Interviewer: Which surface of the target does this binder cover?

Designer: The target is 2-iminobutanoate/2-iminopropanoate deaminase, and the 94-residue minibinder starts out lying across its beta strands and neighbouring loops. All structures and binding effects discussed here are computed predictions, not measurements.

Interviewer: The target sequence is: MSSIIRKVISTSKAPAAIGAYSQAVLVDRTIYVSGQIGMDPSSGQLVPGGVAEEAKQALKNLGEILKAAGCDFTNVVKTTVLLADINDFGTVNEIYKTWKSN

The starting binder is: SEVLASGSETVTLSGNNGLAYLKRTLELERDGNITTLNETVEFYDKDDNKVATASLVAAIDDKGEVVIDKGKLDAKDVKLVYILFAVVRLDDSS

This is the structural model for those sequences.
Amino acid sequence: MSSIIRKVISTSKAPAAIGAYSQAVLVDRTIYVSGQIGMDPSSGQLVPGGVAEEAKQALKNLGEILKAAGCDFTNVVKTTVLLADINDFGTVNEIYKTWKSN
Amino acid sequence: SEVLASGSETVTLSGNNGLAYLKRTLELERDGNITTLNETVEFYDKDDNKVATASLVAAIDDKGEVVIDKGKLDAKDVKLVYILFAVVRLDDSS
Repeated sequence: MSSIIRKVISTSKAPAAIGAYSQAVLVDRTIYVSGQIGMDPSSGQLVPGGVAEEAKQALKNLGEILKAAGCDFTNVVKTTVLLADINDFGTVNEIYKTWKSN
Repeated sequence: SEVLASGSETVTLSGNNGLAYLKRTLELERDGNITTLNETVEFYDKDDNKVATASLVAAIDDKGEVVIDKGKLDAKDVKLVYILFAVVRLDDSS
């Protein structure tokens, strides 16, 4: 039990990062996904259309990172969503539920 | 305690919601049987003013259980969705 397995998870289908941890890092049996925002990986820009479109893109980016790790949403044990405006919670929550169902 | 991963990056943004770039710092640290992710993201406008800060502290024990989960997004004059994820898996060797 003295060895720690560390692996950088990356994919060109999620926003590119500099350094070993920017998309996700696998340590032992746990993958730590860096926070995702609504950035289009092909343009490097935040998507237009407001909070709903940003949430959709951020979840798409998470999905690509999971795929690169050989996983999918069923392996996710915890997500944390942070909002500047709590009145957007209902909108973001419905988008998250739809993403998990697909 | 042992630092398992750390680093920082600057990411250019579109600016179409008052955000021009962000600076992200992440540290993954193990102390005993607890592994802690500490992530901070600072959002800046085109004039280099910090207009939002997001932070997450998440700690996972050696059984894969979340024992600490604290997050905060402080944003001023901007509307932002920022999704922070801590993904916990058991990787079966087969």

Each variant builds on the best design so far, and mutations are always in the binder. In one binder loop, L13 grazes target I37, M39, G44 and Q45, and N17 grazes target L46. Should I expect L13A with N17S to leave binding intact, or change it?

Designer: Leave it intact, by prediction, so the starting design stays. Both new residues still only brush the target, which suggests the originals contribute little here.

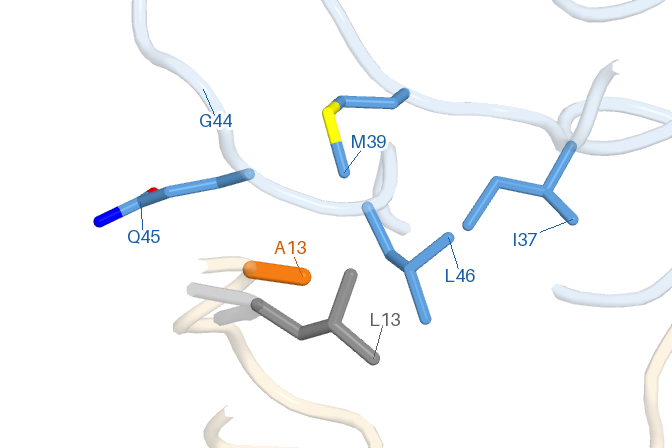
L13A is shown near target I37, M39, G44 and Q45, with the old side chain gray, the new one orange and target residues blue. Each close-up shows one of several predicted models, with close polar atoms joined by dashes; the discussion ignores those that don't recur across predictions.

Interviewer: Binder T12 skims target G44, while Y82, on the binder's sixth strand, skims target Q36, I37, V81 and L82. Do T12P and Y82L make the association less stable?

Designer: No, the predicted association becomes more stable, and both are kept. P12 rests against target I18, and the new leucine nestles among target A55, V81 and V92. That nonpolar patch probably suits leucine better than a bulky tyrosine with a polar tip, though either mutation could supply the gain.

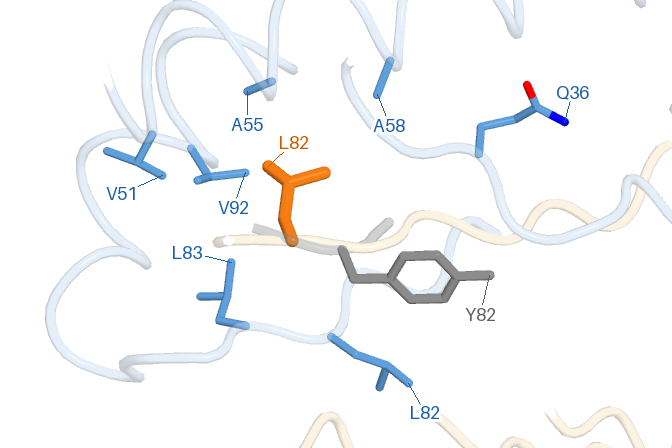
Y82L is shown among target V51, A55, L83 and V92.

Interviewer: Binder L26 lightly touches target S34. Binder D69 lies against target K78, forming a salt bridge, and hydrogen-bonds to target T80. Would you expect L26V with D69S to loosen the hold?

Designer: No, the modelled hold is essentially unchanged, and neither is kept. V26 still brushes S34, while S69 gives up both polar bonds. New packing elsewhere, including binder I60 on target Y32, may compensate.

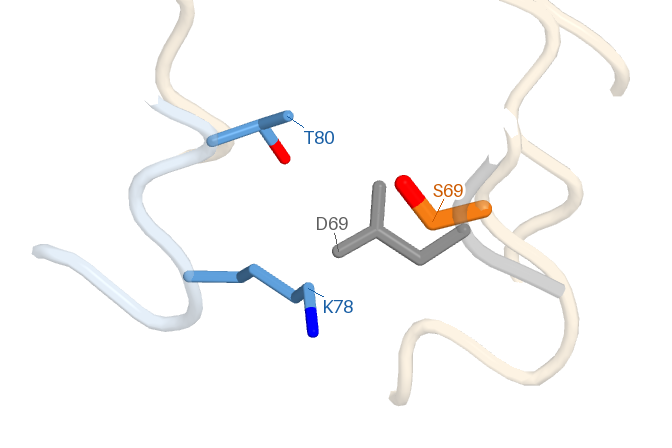
D69S is shown beside target K78 and T80.

Interviewer: T35, on the binder's third strand, just reaches target Y32. Say whether T35Y hurts or helps binding.

Designer: Neither, in the prediction, so threonine stays. The tyrosine hydrogen-bonds to target D28, but the binder's first strand loses hydrogen bonds to target I18, Y21 and S22, perhaps cancelling any benefit.

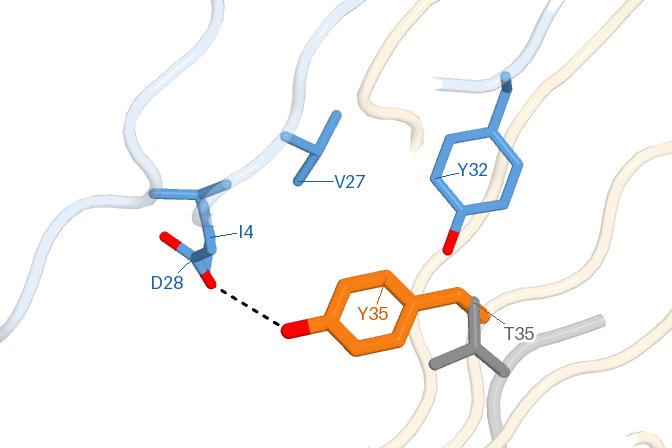
T35Y is shown with target I4, V27, D28 and Y32.

Interviewer: L56, on the binder's fourth strand, leans on target T80. Does the L56Y variant outperform the best design so far?

Designer: Yes, it is predicted to bind better, and it carries forward. Tyrosine keeps the packing and adds a hydrogen bond to T80. Threonine offers both a methyl and a hydroxyl, so a partner able to meet both plausibly fits better, although contacts also shift elsewhere.

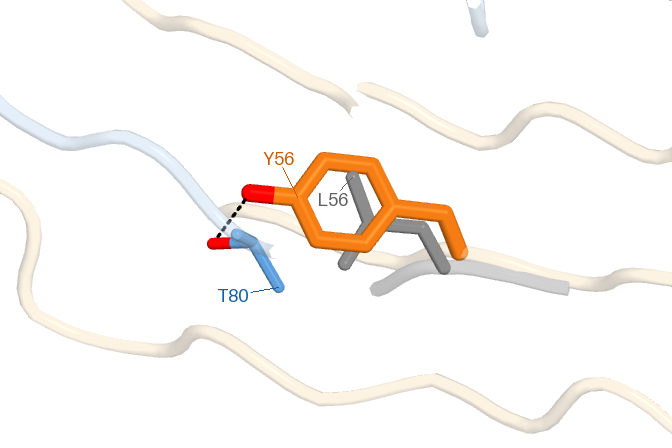
L56Y is shown against target T80.

Interviewer: Binder D69 now packs against target K78 and T80 as well as bonding to them. A86, on the sixth strand, pairs backbones with target V33 and touches V33 and L62. Should I expect D69E with A86K to change binding?

Designer: Yes, for the worse in the prediction, so both are dropped. E69 keeps the polar bonds but loses the packing. K86 adds contact with target V76 and a hydrogen bond to target T79, yet placing a charge in such nonpolar surroundings probably costs more than it returns. Either mutation could be responsible.

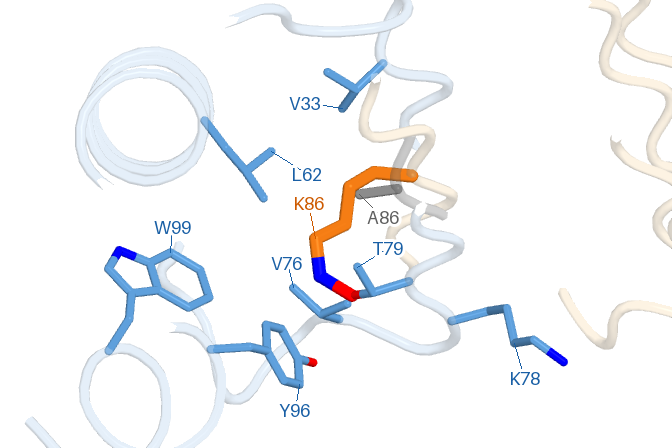
A86K is shown among target V33, L62, V76 and T79.

Interviewer: Binder I83 sits against target G35, I37 and L82, pairing backbones with the last. The backbone of binder D91 bonds to target R29. Do I83V and D91P destabilize the association?

Designer: No, computed stability is about the same, and the pair is set aside. Valine loses the packing against target L82, but both positions keep their backbone bonds, which may explain the tolerance.

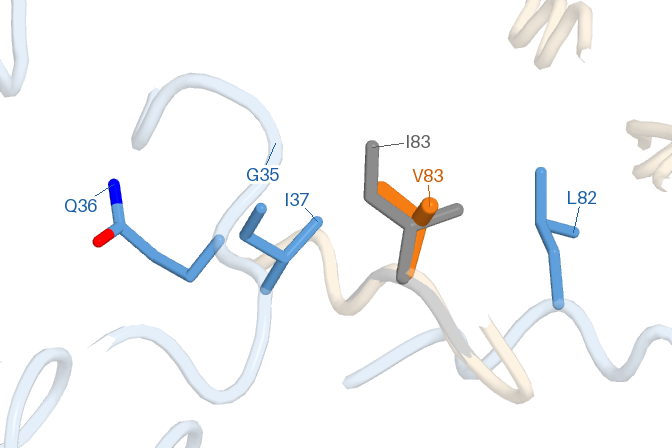
I83V is shown with target G35, Q36, I37 and L82.

Interviewer: Binder loop residue L80 rests on target I37 and L46, and I83 has the contacts just described. Would you expect L80D with I83V to loosen the hold?

Designer: No, the predicted hold tightens, and both are kept. V83 behaves as before, while D80 lies against target G50, despite the like charge of target D88 nearby. Binder A75 also gains contact with target A84. A resettled loop is a plausible cause, since the earlier pair containing I83V makes no difference, but L80D is not isolated.

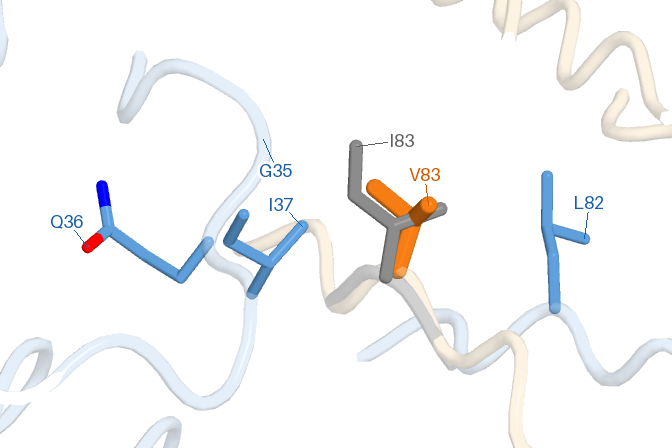
I83V, here paired with L80D, is shown near target G35, I37 and L82.

Interviewer: Binder L90, just beyond the sixth strand, contacts target L26, R29, I31 and C71. Does L90Q hurt or help?

Designer: Neither, as modelled, so leucine remains. Glutamine loses target I31 and C71 but preserves a backbone bond to R29. Binder V88 picks up C71, possibly making up the difference.

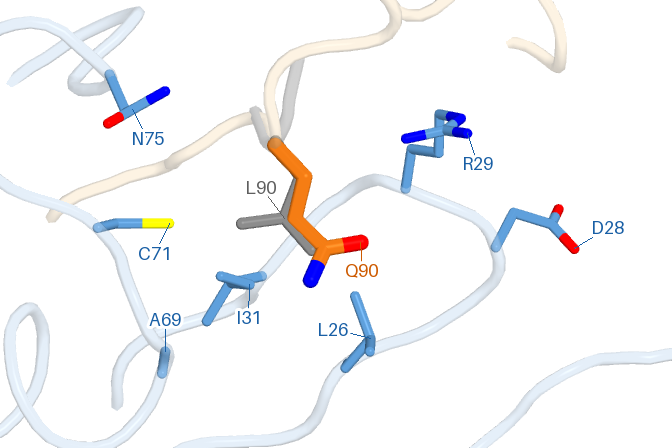
L90Q is shown among target L26, R29, I31 and C71.

Interviewer: Binder K72 grazes target L82, and binder D80 sits on target G50. Does the variant with K72I and D80V outperform the best design so far?

Designer: No, it underperforms in predicted binding and is discarded. I72 still only grazes its neighbour, while V80 leaves G50 and makes faint contact with target L46 and A84. Losing that loop contact may be the cost, though K72I could contribute.

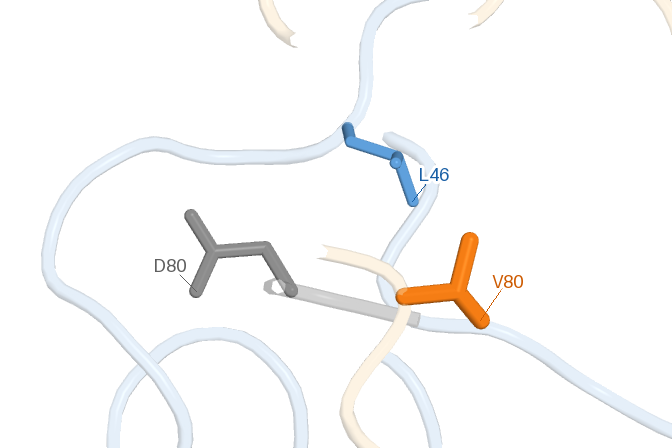
D80V is shown near target L46, with the old binder laid onto the new pose.

Interviewer: Binder E2 hardly reaches target I4, and binder L37 presses on target Y32. Should I expect E2D with L37A to leave binding intact?

Designer: Yes, predicted binding is intact, and neither is adopted. D2 has no lasting contact, while alanine still meets Y32, suggesting that a large side chain is unnecessary there.

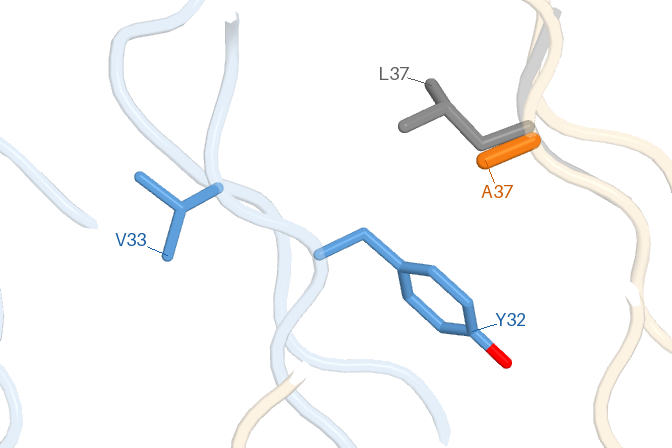
L37A is shown beside target Y32 and V33.

Interviewer: Binder R89 lies along target R29, hydrogen-bonds to target T30 and pairs backbones with target N75. Binder D80 still touches target G50. Do D80M and R89Q make the association less stable?

Designer: Yes, far less stable in the prediction, and both are rejected. M80 loses G50 and only skims target E54 and A84. Q89 keeps the hydrogen bonds but trades packing on R29 for target T30 and V77. Binder V81 also loses its packing on target A84. Disturbing both ends of the sixth strand may be the trouble, but the contacts don't fully explain so large a drop.

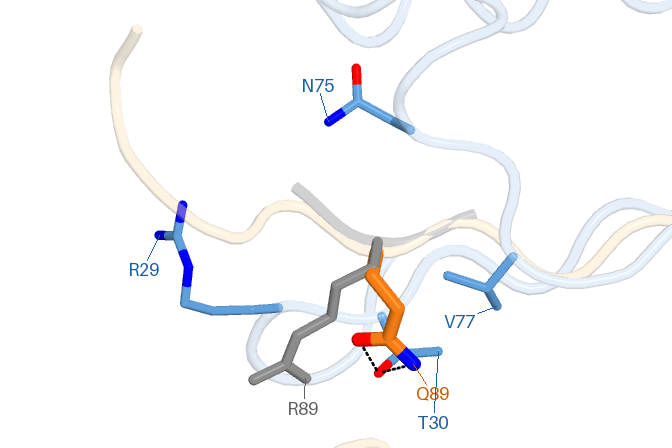
R89Q is shown with target R29, T30, N75 and V77.

Interviewer: E39, on the binder's third strand, touches target S34 and hydrogen-bonds to target Y21 and the G35 backbone. Would you expect E39Q to loosen the hold?

Designer: No, the computed hold is much the same, so glutamate stays. Glutamine keeps S34 and G35, and bonds to the target V33 backbone in place of Y21. Hydrogen bonding seems to matter more here than charge.

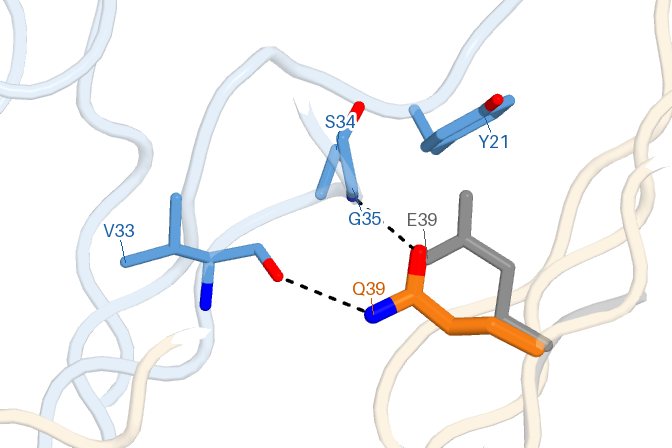
E39Q is shown with target Y21, V33, S34 and G35.

Interviewer: Binder N16 has no settled contact, and binder V87 makes backbone bonds with target V77 and K78. Say whether N16Y with V87H hurts or helps.

Designer: Neither is the prediction, and they aren't kept. Y16 reaches target P48 and hydrogen-bonds to target G50 and E54, while H87 adds packing to the same backbone bonds. The extra contacts may merely repay the cost of taking polar groups out of water.

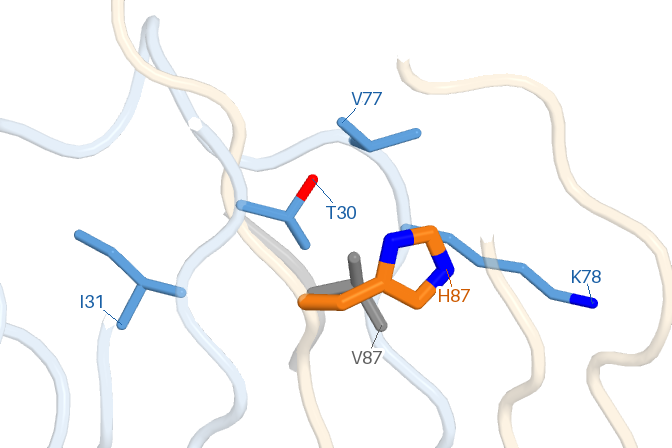
V87H is shown among target T30, I31, V77 and K78.

Interviewer: Binder F85 covers target G35 and L82 and pairs backbones with target T80, while binder R89 engages target R29, T30 and N75. Does the variant with F85V and R89L outperform the best design so far?

Designer: No, it is expected to bind worse, so both are left behind. V85 retains only its backbone bond. L89 still pairs with N75 and touches target V77, but loses R29 and T30. The missing ring, the missing arginine or both could account for it.

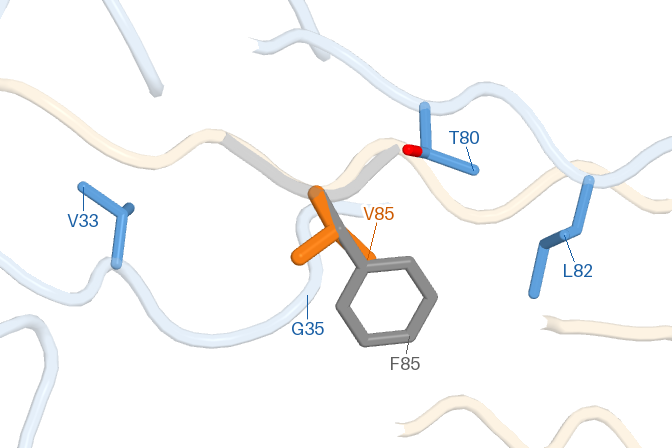
F85V is shown with target V33, G35, T80 and L82.

Interviewer: Binder R24 rests on target Y21 and bonds to the target G35 backbone, and binder D92 brushes target R29. Should I expect R24Q with D92K to change binding?

Designer: No, modelled binding stays intact, and neither carries forward. Q24 keeps the G35 bond and leans on target I18 instead, apparently a fair exchange. K92 makes no steady contact, but there is little to lose there.

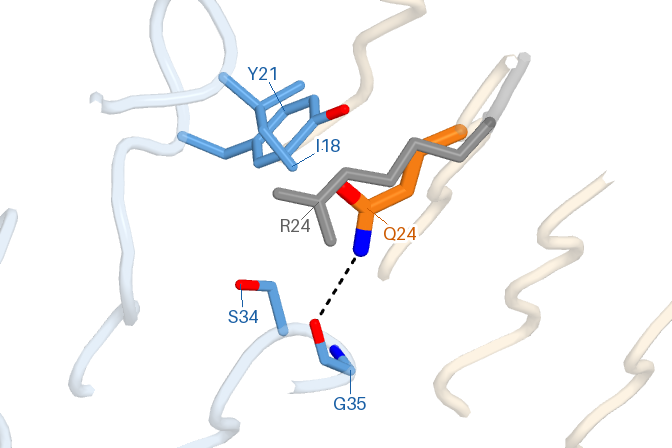
R24Q is shown with target I18, Y21, S34 and G35.

Interviewer: On the binder's first strand, A5 skims target V25 and S6 skims target A20. Do A5V and S6V destabilize the association?

Designer: No, predicted stability is similar, and the design stays as it is. V5 packs against target R6 and V25, while V6 still only skims A20. The added contact may be too peripheral to matter.

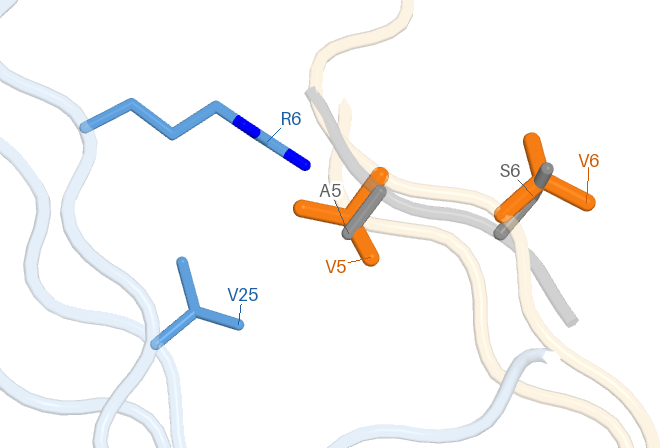
A5V and S6V are shown near target R6 and V25.

Interviewer: Binder D80 touches target G50, close to the negative charge of target D88. Would you expect D80Y alone to loosen the hold?

Designer: No, the predicted hold is unchanged, so aspartate remains. Tyrosine keeps G50 and adds target V51 and E54. A negative charge therefore seems unnecessary. What aspartate and tyrosine share, and leucine, valine and methionine lack in these variants, is packing against G50.

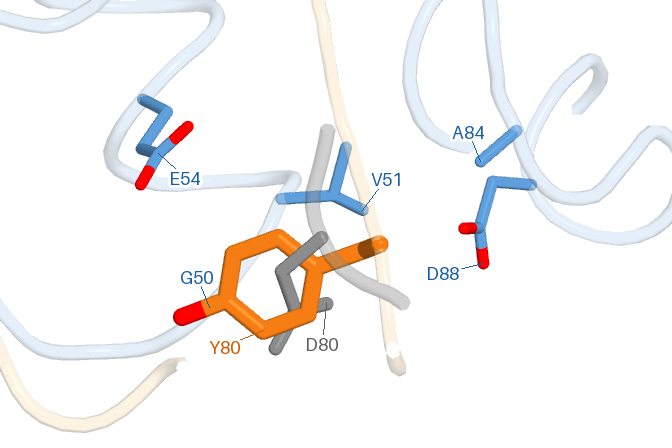
D80Y is shown with target G50, V51, E54 and D88.

Interviewer: Binder L90 sits among target L26, R29, I31 and C71. Does the L90I variant outperform the best design so far?

Designer: No, they are predicted to perform alike, and leucine stays. Isoleucine loses C71 but, like glutamine, retains target L26 and the backbone bond to R29, which may be all this position requires.

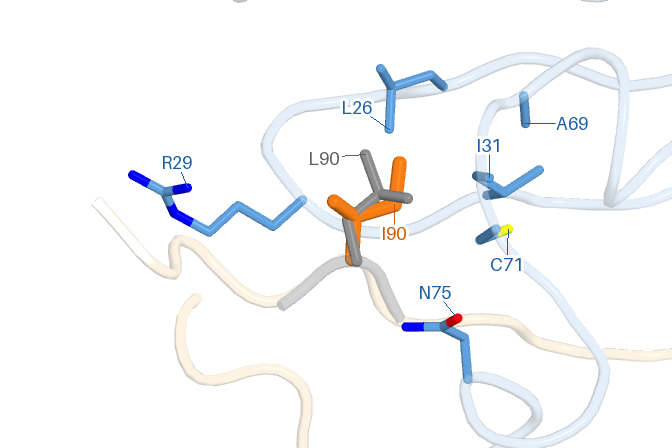
L90I is shown among target L26, R29, I31 and C71.

Interviewer: Which design comes out best overall?

Designer: The one carrying T12P, L56Y, L80D, Y82L and I83V. Its predicted binding is far better than the starting design's, and its interface is modelled with confidence. Its sequence is: SEVLASGSETVPLSGNNGLAYLKRTLELERDGNITTLNETVEFYDKDDNKVATASYVAAIDDKGEVVIDKGKLDAKDVKDVLVLFAVVRLDDSS

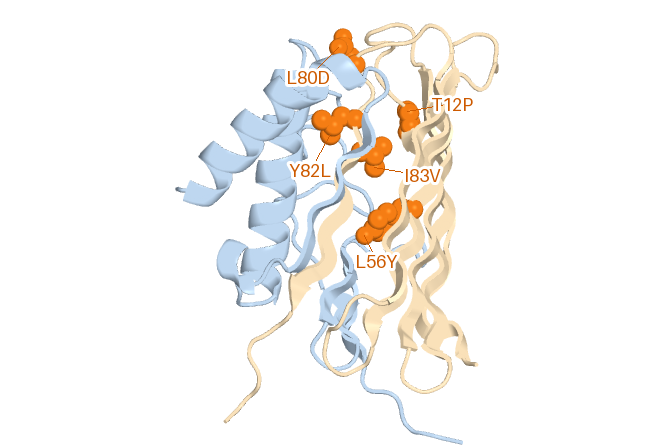
The whole final complex is shown with the target pale blue, the binder pale orange and side chains that differ from the start as orange spheres.

Interviewer: What does this target want from a binder?

Designer: The predictions favor a sixth strand, binder residues 82 to 89, that forms backbone bonds with the target on both sides. Binder L82, L84, A86 and V88 offer nonpolar side chains to target residues such as A55, L59, L62 and L66. Backbone pairing alone seems insufficient, since variants that keep it can still fare worse.

Around that strand, the predictions favor tyrosine at binder position 56 against target T80, and a residue at binder position 80 that reaches target G50, whether aspartate or tyrosine. Binder L28, L37 and I60 give target Y32 nonpolar cover, and binder positions 24 and 39 hydrogen-bond to target G35, each tolerating a neutral glutamine. Binder position 90 is also forgiving.

They argue against lysine at binder position 86, valine or methionine at 80, shrinking F85 and replacing R89, though each warning comes from paired mutations. Simply adding contacts around the edge does little for predicted binding.